# Designing an antibody Fv against KhpA

The target is the RNA-binding protein KhpA from Bacillota: MEKLVKTIATALVDNKEAVEVTSRQDKHTVIIEIKADSKDLGKIIGKEGKIAKAIRTITKAAAIKSGEKVVVDILQ

The starting Fv, with heavy (H:) and light (L:) chains each numbered sequentially: VH: QVQLVQSGAEVKKPGSSVKVSCKTSGGTSNYYDINWVRQAPGQGPEWMGRVFMSSLSTNYAQKFQGRITITADKSTSTAYMELSSLTSEDTAIYYCARVDFYRGGERLAYWGQGTLVTVSS VL: QSVLTQPPSASGTPGQRVTISCSGSSSNIGANDVNWYQHLPGTAPKLLMSSDDRRASGVPARFSGSKSGTSASLAISGLRSEDEADYYCASEDDDNDETVFGGGTKLTVL

The two are predicted to dock like this:
Amino acid sequence: MEKLVKTIATALVDNKEAVEVTSRQDKHTVIIEIKADSKDLGKIIGKEGKIAKAIRTITKAAAIKSGEKVVVDILQ
Amino acid sequence: QVQLVQSGAEVKKPGSSVKVSCKTSGGTSNYYDINWVRQAPGQGPEWMGRVFMSSLSTNYAQKFQGRITITADKSTSTAYMELSSLTSEDTAIYYCARVDFYRGGERLAYWGQGTLVTVSS
Amino acid sequence: QSVLTQPPSASGTPGQRVTISCSGSSSNIGANDVNWYQHLPGTAPKLLMSSDDRRASGVPARFSGSKSGTSASLAISGLRSEDEADYYCASEDDDNDETVFGGGTKLTVL
């Protein structure tokens, strides 16, 4: 999951070196956290939040095979 | 942090219009929307529509299409909801609310204090 | 009529567990995350749960949520008098691109 999300986020931003994707466990949920240059956060969220929604939809679909519940947070 | 402050209560006559304002402050992003939700006495909440602050595009609930206009001023971070052709059924508390795009799955994370609109003859 | 169906009321005594159901369809709950709101009279609604079972910041662990198919549930364990409020479920609806709400459940703590 982290590698998938990092690949997508890195492709969207200008400052690729600032992209960090980590995960943590919160009970039964894997929380994937995206950190990026503050000037690039809008590119990850996208117009009307559509890019963030797409990232979350793909991540949820990929998590079905592992049986994990996955949530994607974008850190400010 | 993020705060939404709405304009004050209004008393209106049937057939008139009302315009409610919602000023948002705090936060670090201009990528958010402002949603309008009303709740009449004894009823569940009703979503009325939204404006995307980055593009100023709007989406209206079918029930209010033709009577509602949602606008925004980016420079003041203020959204406005105007509802026309008021009837007594429009008496409600009108809320603005803001989506949190940063936390996954959170939609209407921040709410204004509400604006009571009373429509009486 | 609200799009999502909730019982109009629920009750419990302090310390007990209470659940509030929310029923929808394949276009809303079946396809999208469920959020829960707590509404105390005279205040703004407060986001309580997101992503079906994720507590909002500052919400006590005695609140929990679940979803199965087109139905969702909010559970409150260790019920306290301060939990007396209205509770609403909400979801996006893909058919209309709208946010849809339940009719609300008035929780009474006896």

All structures and mutation effects here come from computational prediction, not measurement.

## 1. H:p.Phe52Tyr and H:p.Phe101His

Problem: H:Phe52 rests against Glu48 (unprefixed residues are the target's). H:Phe101 touches Ile45 and Gly49, and its backbone hydrogen-bonds to Arg56. Is this mutant predicted to outbind the parent, the best design so far?

Solution: Yes, it outperforms and becomes the parent. Both new rings are more polar, which may suit the charged surroundings, but the unchanged contacts don't explain the gain.

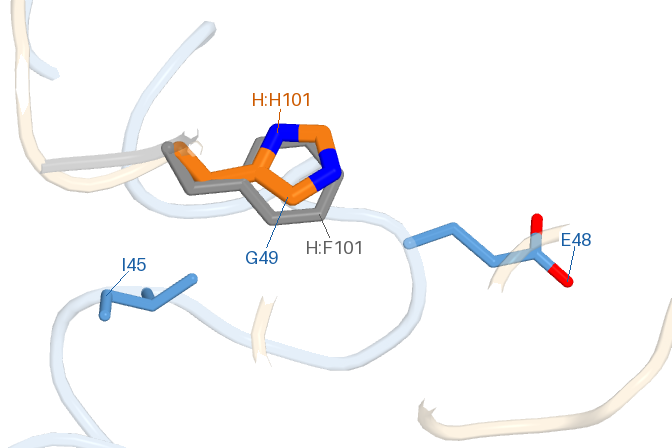
H:p.Phe101His beside Ile45, Glu48 and Gly49, with the old side chain gray, the new orange and target residues blue. These views use one predicted model apiece and draw its polar contacts as dashes; the description keeps to bonds found in a majority of the models.

## 2. H:p.Ser55Lys and H:p.His101Gln

Problem: H:Ser55 hydrogen-bonds to Glu48, and H:His101 lies against Ile45 and Gly49. Would you expect these mutations to help engagement?

Solution: No, they should hinder it greatly. H:Lys55 trades the hydrogen bond for contact with like-charged Lys47, and H:Gln101 loses Gly49. Either could be responsible.

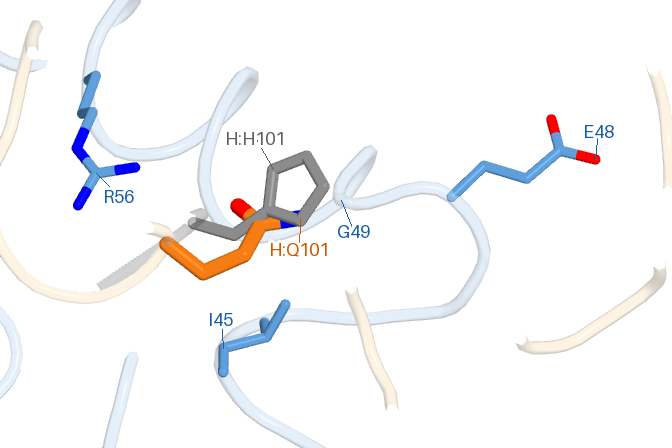
H:p.His101Gln with Ile45, Glu48, Gly49 and Arg56.

## 3. L:p.Arg54Tyr and L:p.Asp94Glu

Problem: L:Arg54 sits near like-charged Arg24, touches Ile31 and salt-bridges Asp73. L:Asp94 grazes Lys53. Does this mutant retain less predicted affinity than the parent?

Solution: Yes, it retains less. L:Tyr54 hydrogen-bonds to Asp26 and touches Thr29 and Ile31, perhaps too little to replace the salt bridge. L:Glu94 still only grazes Lys53.

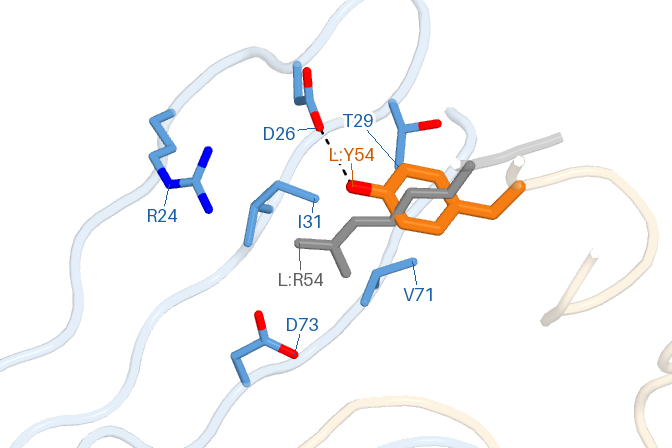
L:p.Arg54Tyr with Arg24, Asp26, Thr29, Ile31, Val71 and Asp73.

## 4. H:p.Tyr52Leu and L:p.Asp33Glu

Problem: H:Tyr52 leans on Glu48, and L:Asp33 salt-bridges Lys60. Where does this mutant land relative to the parent?

Solution: Far below it in the prediction. Both interactions survive, so the contacts leave the drop unexplained.

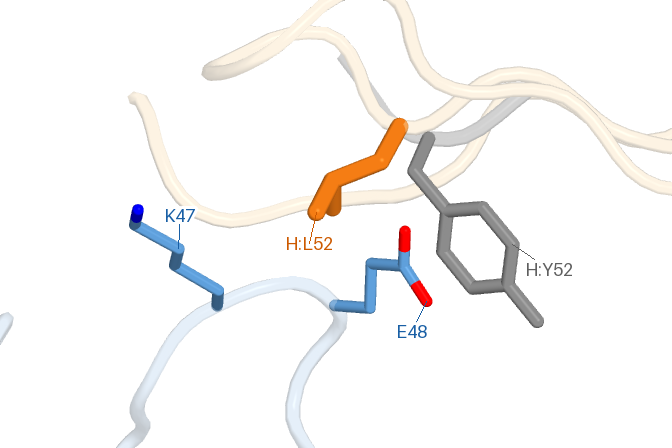
H:p.Tyr52Leu with Lys47 and Glu48.

## 5. L:p.Ala31Leu

Problem: L:Ala31, in CDR-L1, just brushes Lys60. Should I expect leucine to boost binding?

Solution: No, expect about the same, so the parent stays. L:Leu31 finds no lasting contact, suggesting a peripheral position.

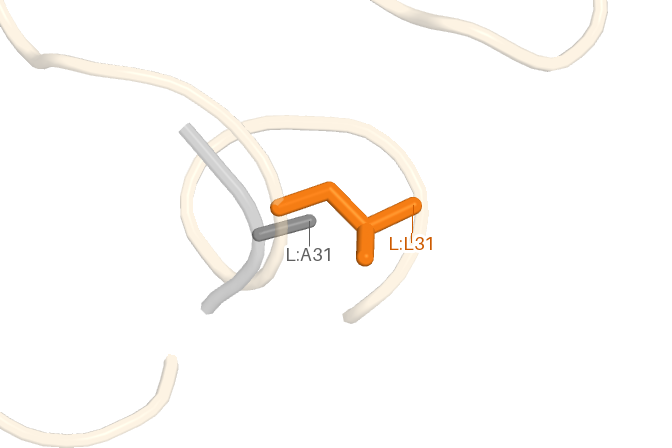
L:p.Ala31Leu, with no target residue near enough to draw.

## 6. H:p.Tyr52Phe and H:p.His101Trp

Problem: H:Tyr52 contacts Glu48, while H:His101 contacts Ile45, Gly49 and Arg56. Does this mutant outperform the parent in modelled binding?

Solution: No, it underperforms. H:Phe52 keeps its contact and H:Trp101 adds Glu48, but H:Tyr102 loses its backbone hydrogen bond to Arg56. The larger ring may shift CDR-H3, or the missing hydroxyl may matter.

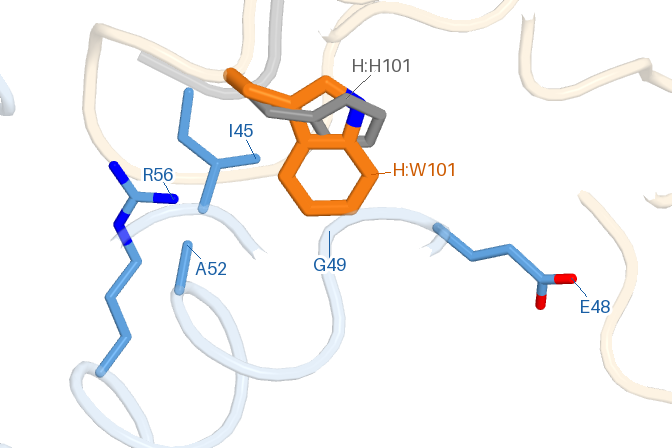
H:p.His101Trp with Ile45, Glu48, Gly49, Ala52 and Arg56.

## 7. L:p.Ala31Asp and L:p.Asp33Trp

Problem: L:Ala31 skims Lys60, the salt-bridge partner of L:Asp33. Would you expect these mutations to help the binder engage?

Solution: No, they should hinder it severely. L:Asp31 makes a backbone hydrogen bond to Lys60, and L:Trp33 settles against Lys69 and Val71. Neither seems to replace the lost charge pair.

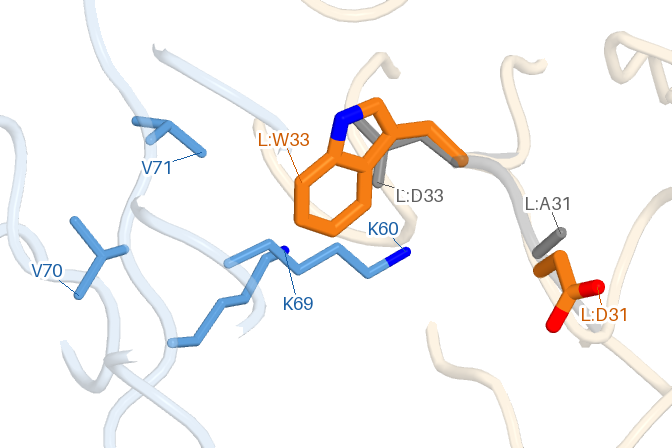
L:p.Asp33Trp and L:p.Ala31Asp with Lys60, Lys69, Val70 and Val71.

## 8. H:p.Tyr52His and H:p.Ser55Lys

Problem: In CDR-H2, H:Tyr52 presses on Glu48 and H:Ser55 hydrogen-bonds to it. Is this mutant expected to retain less affinity?

Solution: Yes, it retains less. Neither new residue holds a stable contact, which probably loosens the grip on the Glu48 loop.

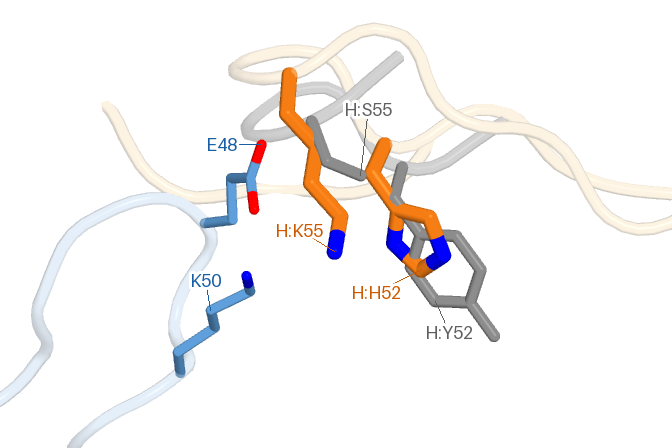
H:p.Ser55Lys and H:p.Tyr52His with Glu48 and Lys50, the old binder overlaid on the new pose.

## 9. L:p.Arg55Tyr

Problem: L:Arg55, in CDR-L2, lies close to Lys27, also positive. Where does this mutant land relative to the parent?

Solution: Above it in the prediction, so it becomes the parent. L:Tyr55 lies against Lys27 and hydrogen-bonds to it, apparently turning repulsion into attraction.

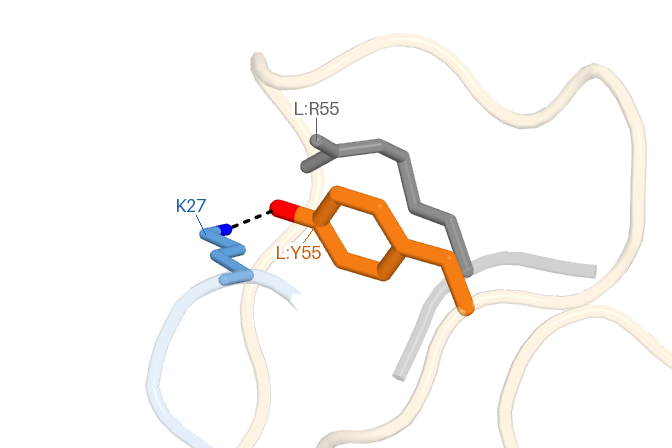
L:p.Arg55Tyr with Lys27.

## 10. H:p.Tyr52Asp and H:p.Gly104Pro

Problem: H:Tyr52 touches Glu48. The H:Gly104 backbone hydrogen-bonds to Asp73 and the backbone of Val72, in a target strand. Should I expect a binding boost?

Solution: No, expect a steep decline. H:Pro104 touches Arg56 but loses both bonds, plausibly because proline lacks an amide hydrogen. H:Asp52 hydrogen-bonds to the Glu48 backbone but brings like charges together.

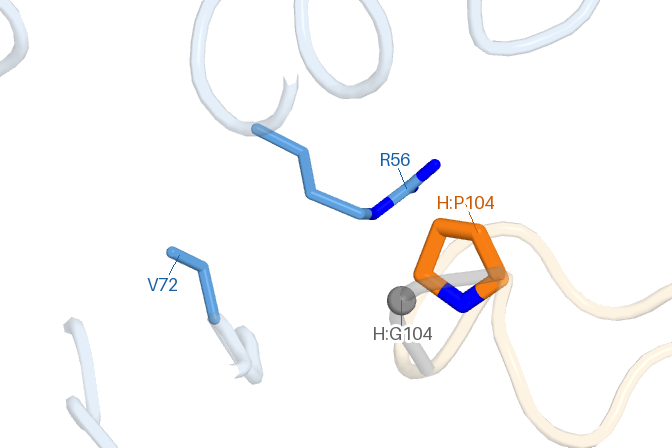
H:p.Gly104Pro with Arg56 and Val72, the old binder overlaid on the new pose.

## 11. L:p.Ser51Arg

Problem: L:Ser51 makes a backbone hydrogen bond to Lys69. Is arginine predicted to outperform it?

Solution: No, it underperforms by a wide margin. L:Arg51 keeps that bond, touches Val71 and salt-bridges Asp73, as H:Arg103 now does. However, L:Arg54 loses Asp73 and L:Tyr55 loses its hydrogen bond to Lys27. The long side chain seems to disturb its neighbours.

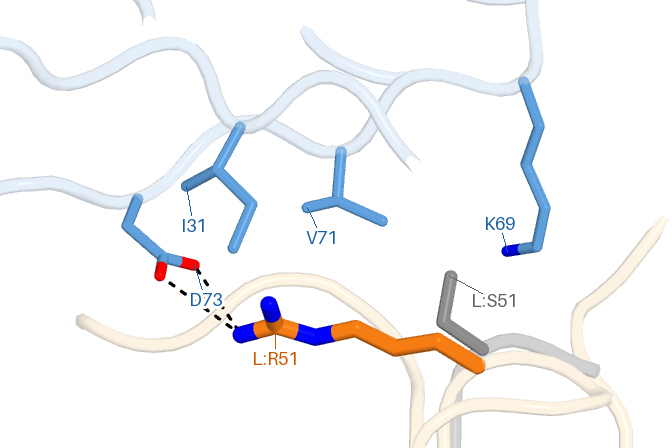
L:p.Ser51Arg with Ile31, Lys69, Val71 and Asp73.

## 12. L:p.Ser51Leu and L:p.Asp97Asn

Problem: L:Ser51 bonds to Lys69, while L:Asp97 has no consistent partner. Would you expect these mutations to help engagement?

Solution: No, they should hinder it. L:Leu51 adds packing against Lys69, and L:Asn97 brushes Glu48 and Lys50. Yet H:Gly104 loses its Val72 bond and L:Tyr55 its Lys27 packing, possibly through added bulk at L:51.

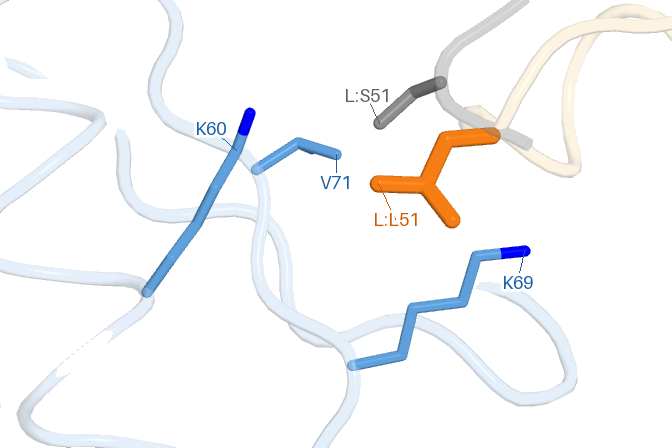
L:p.Ser51Leu with Lys60, Lys69 and Val71.

## 13. H:p.Gly104Leu and L:p.Asp94Tyr

Problem: H:Gly104 bonds to Val72 and Asp73, and in this parent L:Asp94 salt-bridges Lys53. Does the mutant retain less predicted affinity?

Solution: Yes, much less. H:Leu104 leaves the strand for Ala52 and Arg56, L:Tyr94 loses Lys53, and H:His101 loses its bond to Arg56. Hydrophobic packing seems a poor substitute for these polar links.

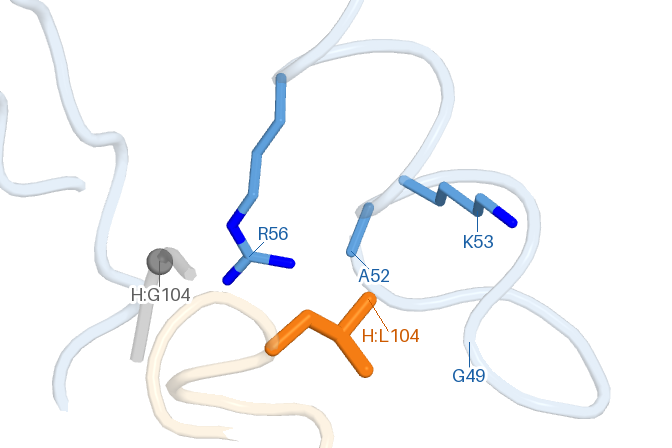
H:p.Gly104Leu with Gly49, Ala52, Lys53 and Arg56, the old binder overlaid on the new pose.

## 14. H:p.His101Arg and L:p.Ser51Asp

Problem: H:His101 contacts Ile45, Gly49 and Arg56, and L:Ser51 bonds to Lys69. Where does this mutant land relative to the parent?

Solution: Far below it, as modelled. L:Asp51 adds a Val71 contact, but H:Arg101 loses Ile45 and H:Gly104 loses its Val72 bond. Either mutation might unseat CDR-H3.

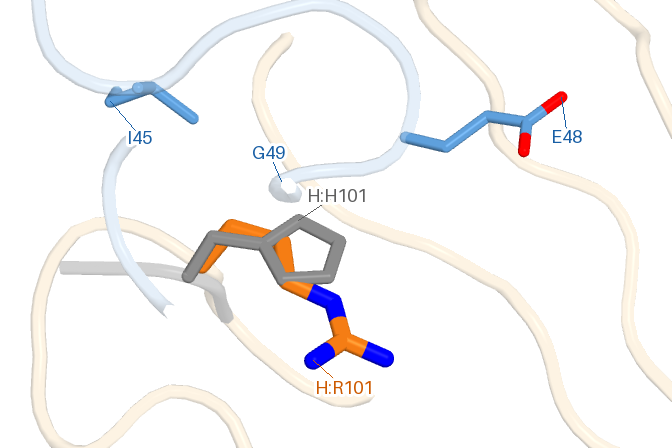
H:p.His101Arg with Ile45, Glu48 and Gly49.

## 15. H:p.Tyr52Lys and L:p.Asn32Trp

Problem: H:Tyr52 rests on Glu48, and L:Asn32 lightly touches Lys53. Should I expect these mutations to boost binding?

Solution: No, expect a large decline. H:Lys52 touches Glu48 without forming a salt bridge. L:Trp32 lies against Lys53, perhaps displacing L:Asp94, whose salt bridge disappears.

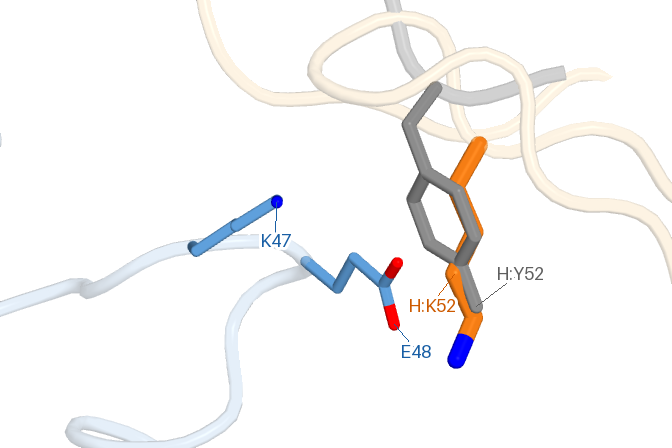
H:p.Tyr52Lys with Lys47 and Glu48.

## 16. H:p.Gly104Asp and L:p.Asp52Thr

Problem: H:Gly104 bonds to Val72 and Asp73, while L:Asp52 touches and salt-bridges Lys69. Does this mutant outperform the parent in predicted binding?

Solution: Yes, it outperforms, and both mutations are kept. H:Asp104 still hydrogen-bonds to Val72 and Asp73 and adds salt bridges to Arg56 and Lys60. L:Thr52 makes a backbone hydrogen bond to Thr29, and L:Asp53 takes over the Lys69 salt bridge, though L:Tyr55 loses its hydrogen bond. The added charge pairing is a plausible cause, but neither mutation is tested alone.

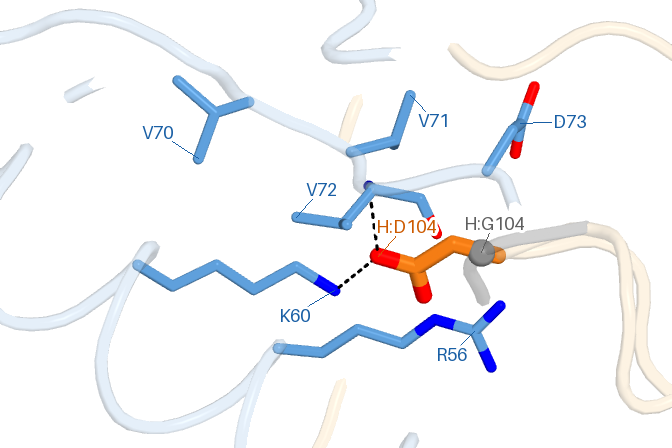
H:p.Gly104Asp with Arg56, Lys60, Val70, Val71, Val72 and Asp73.

## What KhpA asks of a binder

The best design carries H:p.Phe52Tyr, H:p.Phe101His, H:p.Gly104Asp, L:p.Asp52Thr and L:p.Arg55Tyr. It is predicted to bind far better than the start, with a confidently modelled interface.

Its sequence is: VH: QVQLVQSGAEVKKPGSSVKVSCKTSGGTSNYYDINWVRQAPGQGPEWMGRVYMSSLSTNYAQKFQGRITITADKSTSTAYMELSSLTSEDTAIYYCARVDHYRDGERLAYWGQGTLVTVSS VL: QSVLTQPPSASGTPGQRVTISCSGSSSNIGANDVNWYQHLPGTAPKLLMSSTDRYASGVPARFSGSKSGTSASLAISGLRSEDEADYYCASEDDDNDETVFGGGTKLTVL

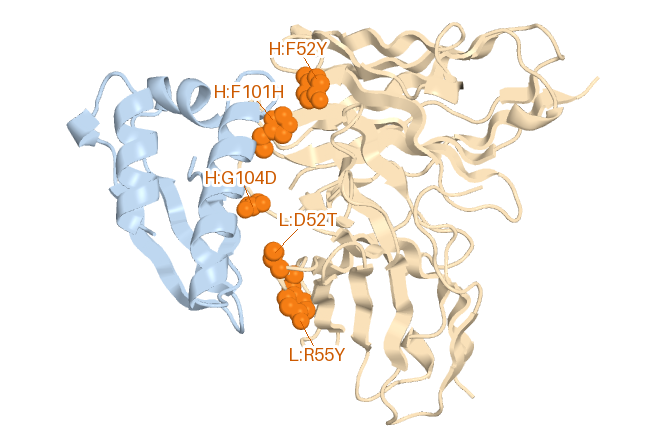
The final complex, with the target pale blue, the binder pale orange and mutated side chains as orange spheres.

The predictions favor a CDR-H3 that grips both helix and strand: histidine at H:101 and tyrosine at H:102 against Ile45, a backbone bond from H:Tyr102 to Ile74, and aspartate at H:104 linking Val72 to Arg56 and Lys60.

Around it, they favor complementary charges: aspartates at L:33, L:53, L:94 and L:97 for Lys60, Lys69, Lys53 and Lys50, and arginines at H:103 and L:54 for Asp73. Tyrosine suits H:52 against Glu48 and L:55 against Lys27, while L:51 appears to need a small residue such as serine.

They disfavor arginine at L:55 or L:51 and, on the weaker evidence of paired mutations, proline or leucine at H:104, lysine at H:55, and aromatic packing gained at the cost of a salt bridge.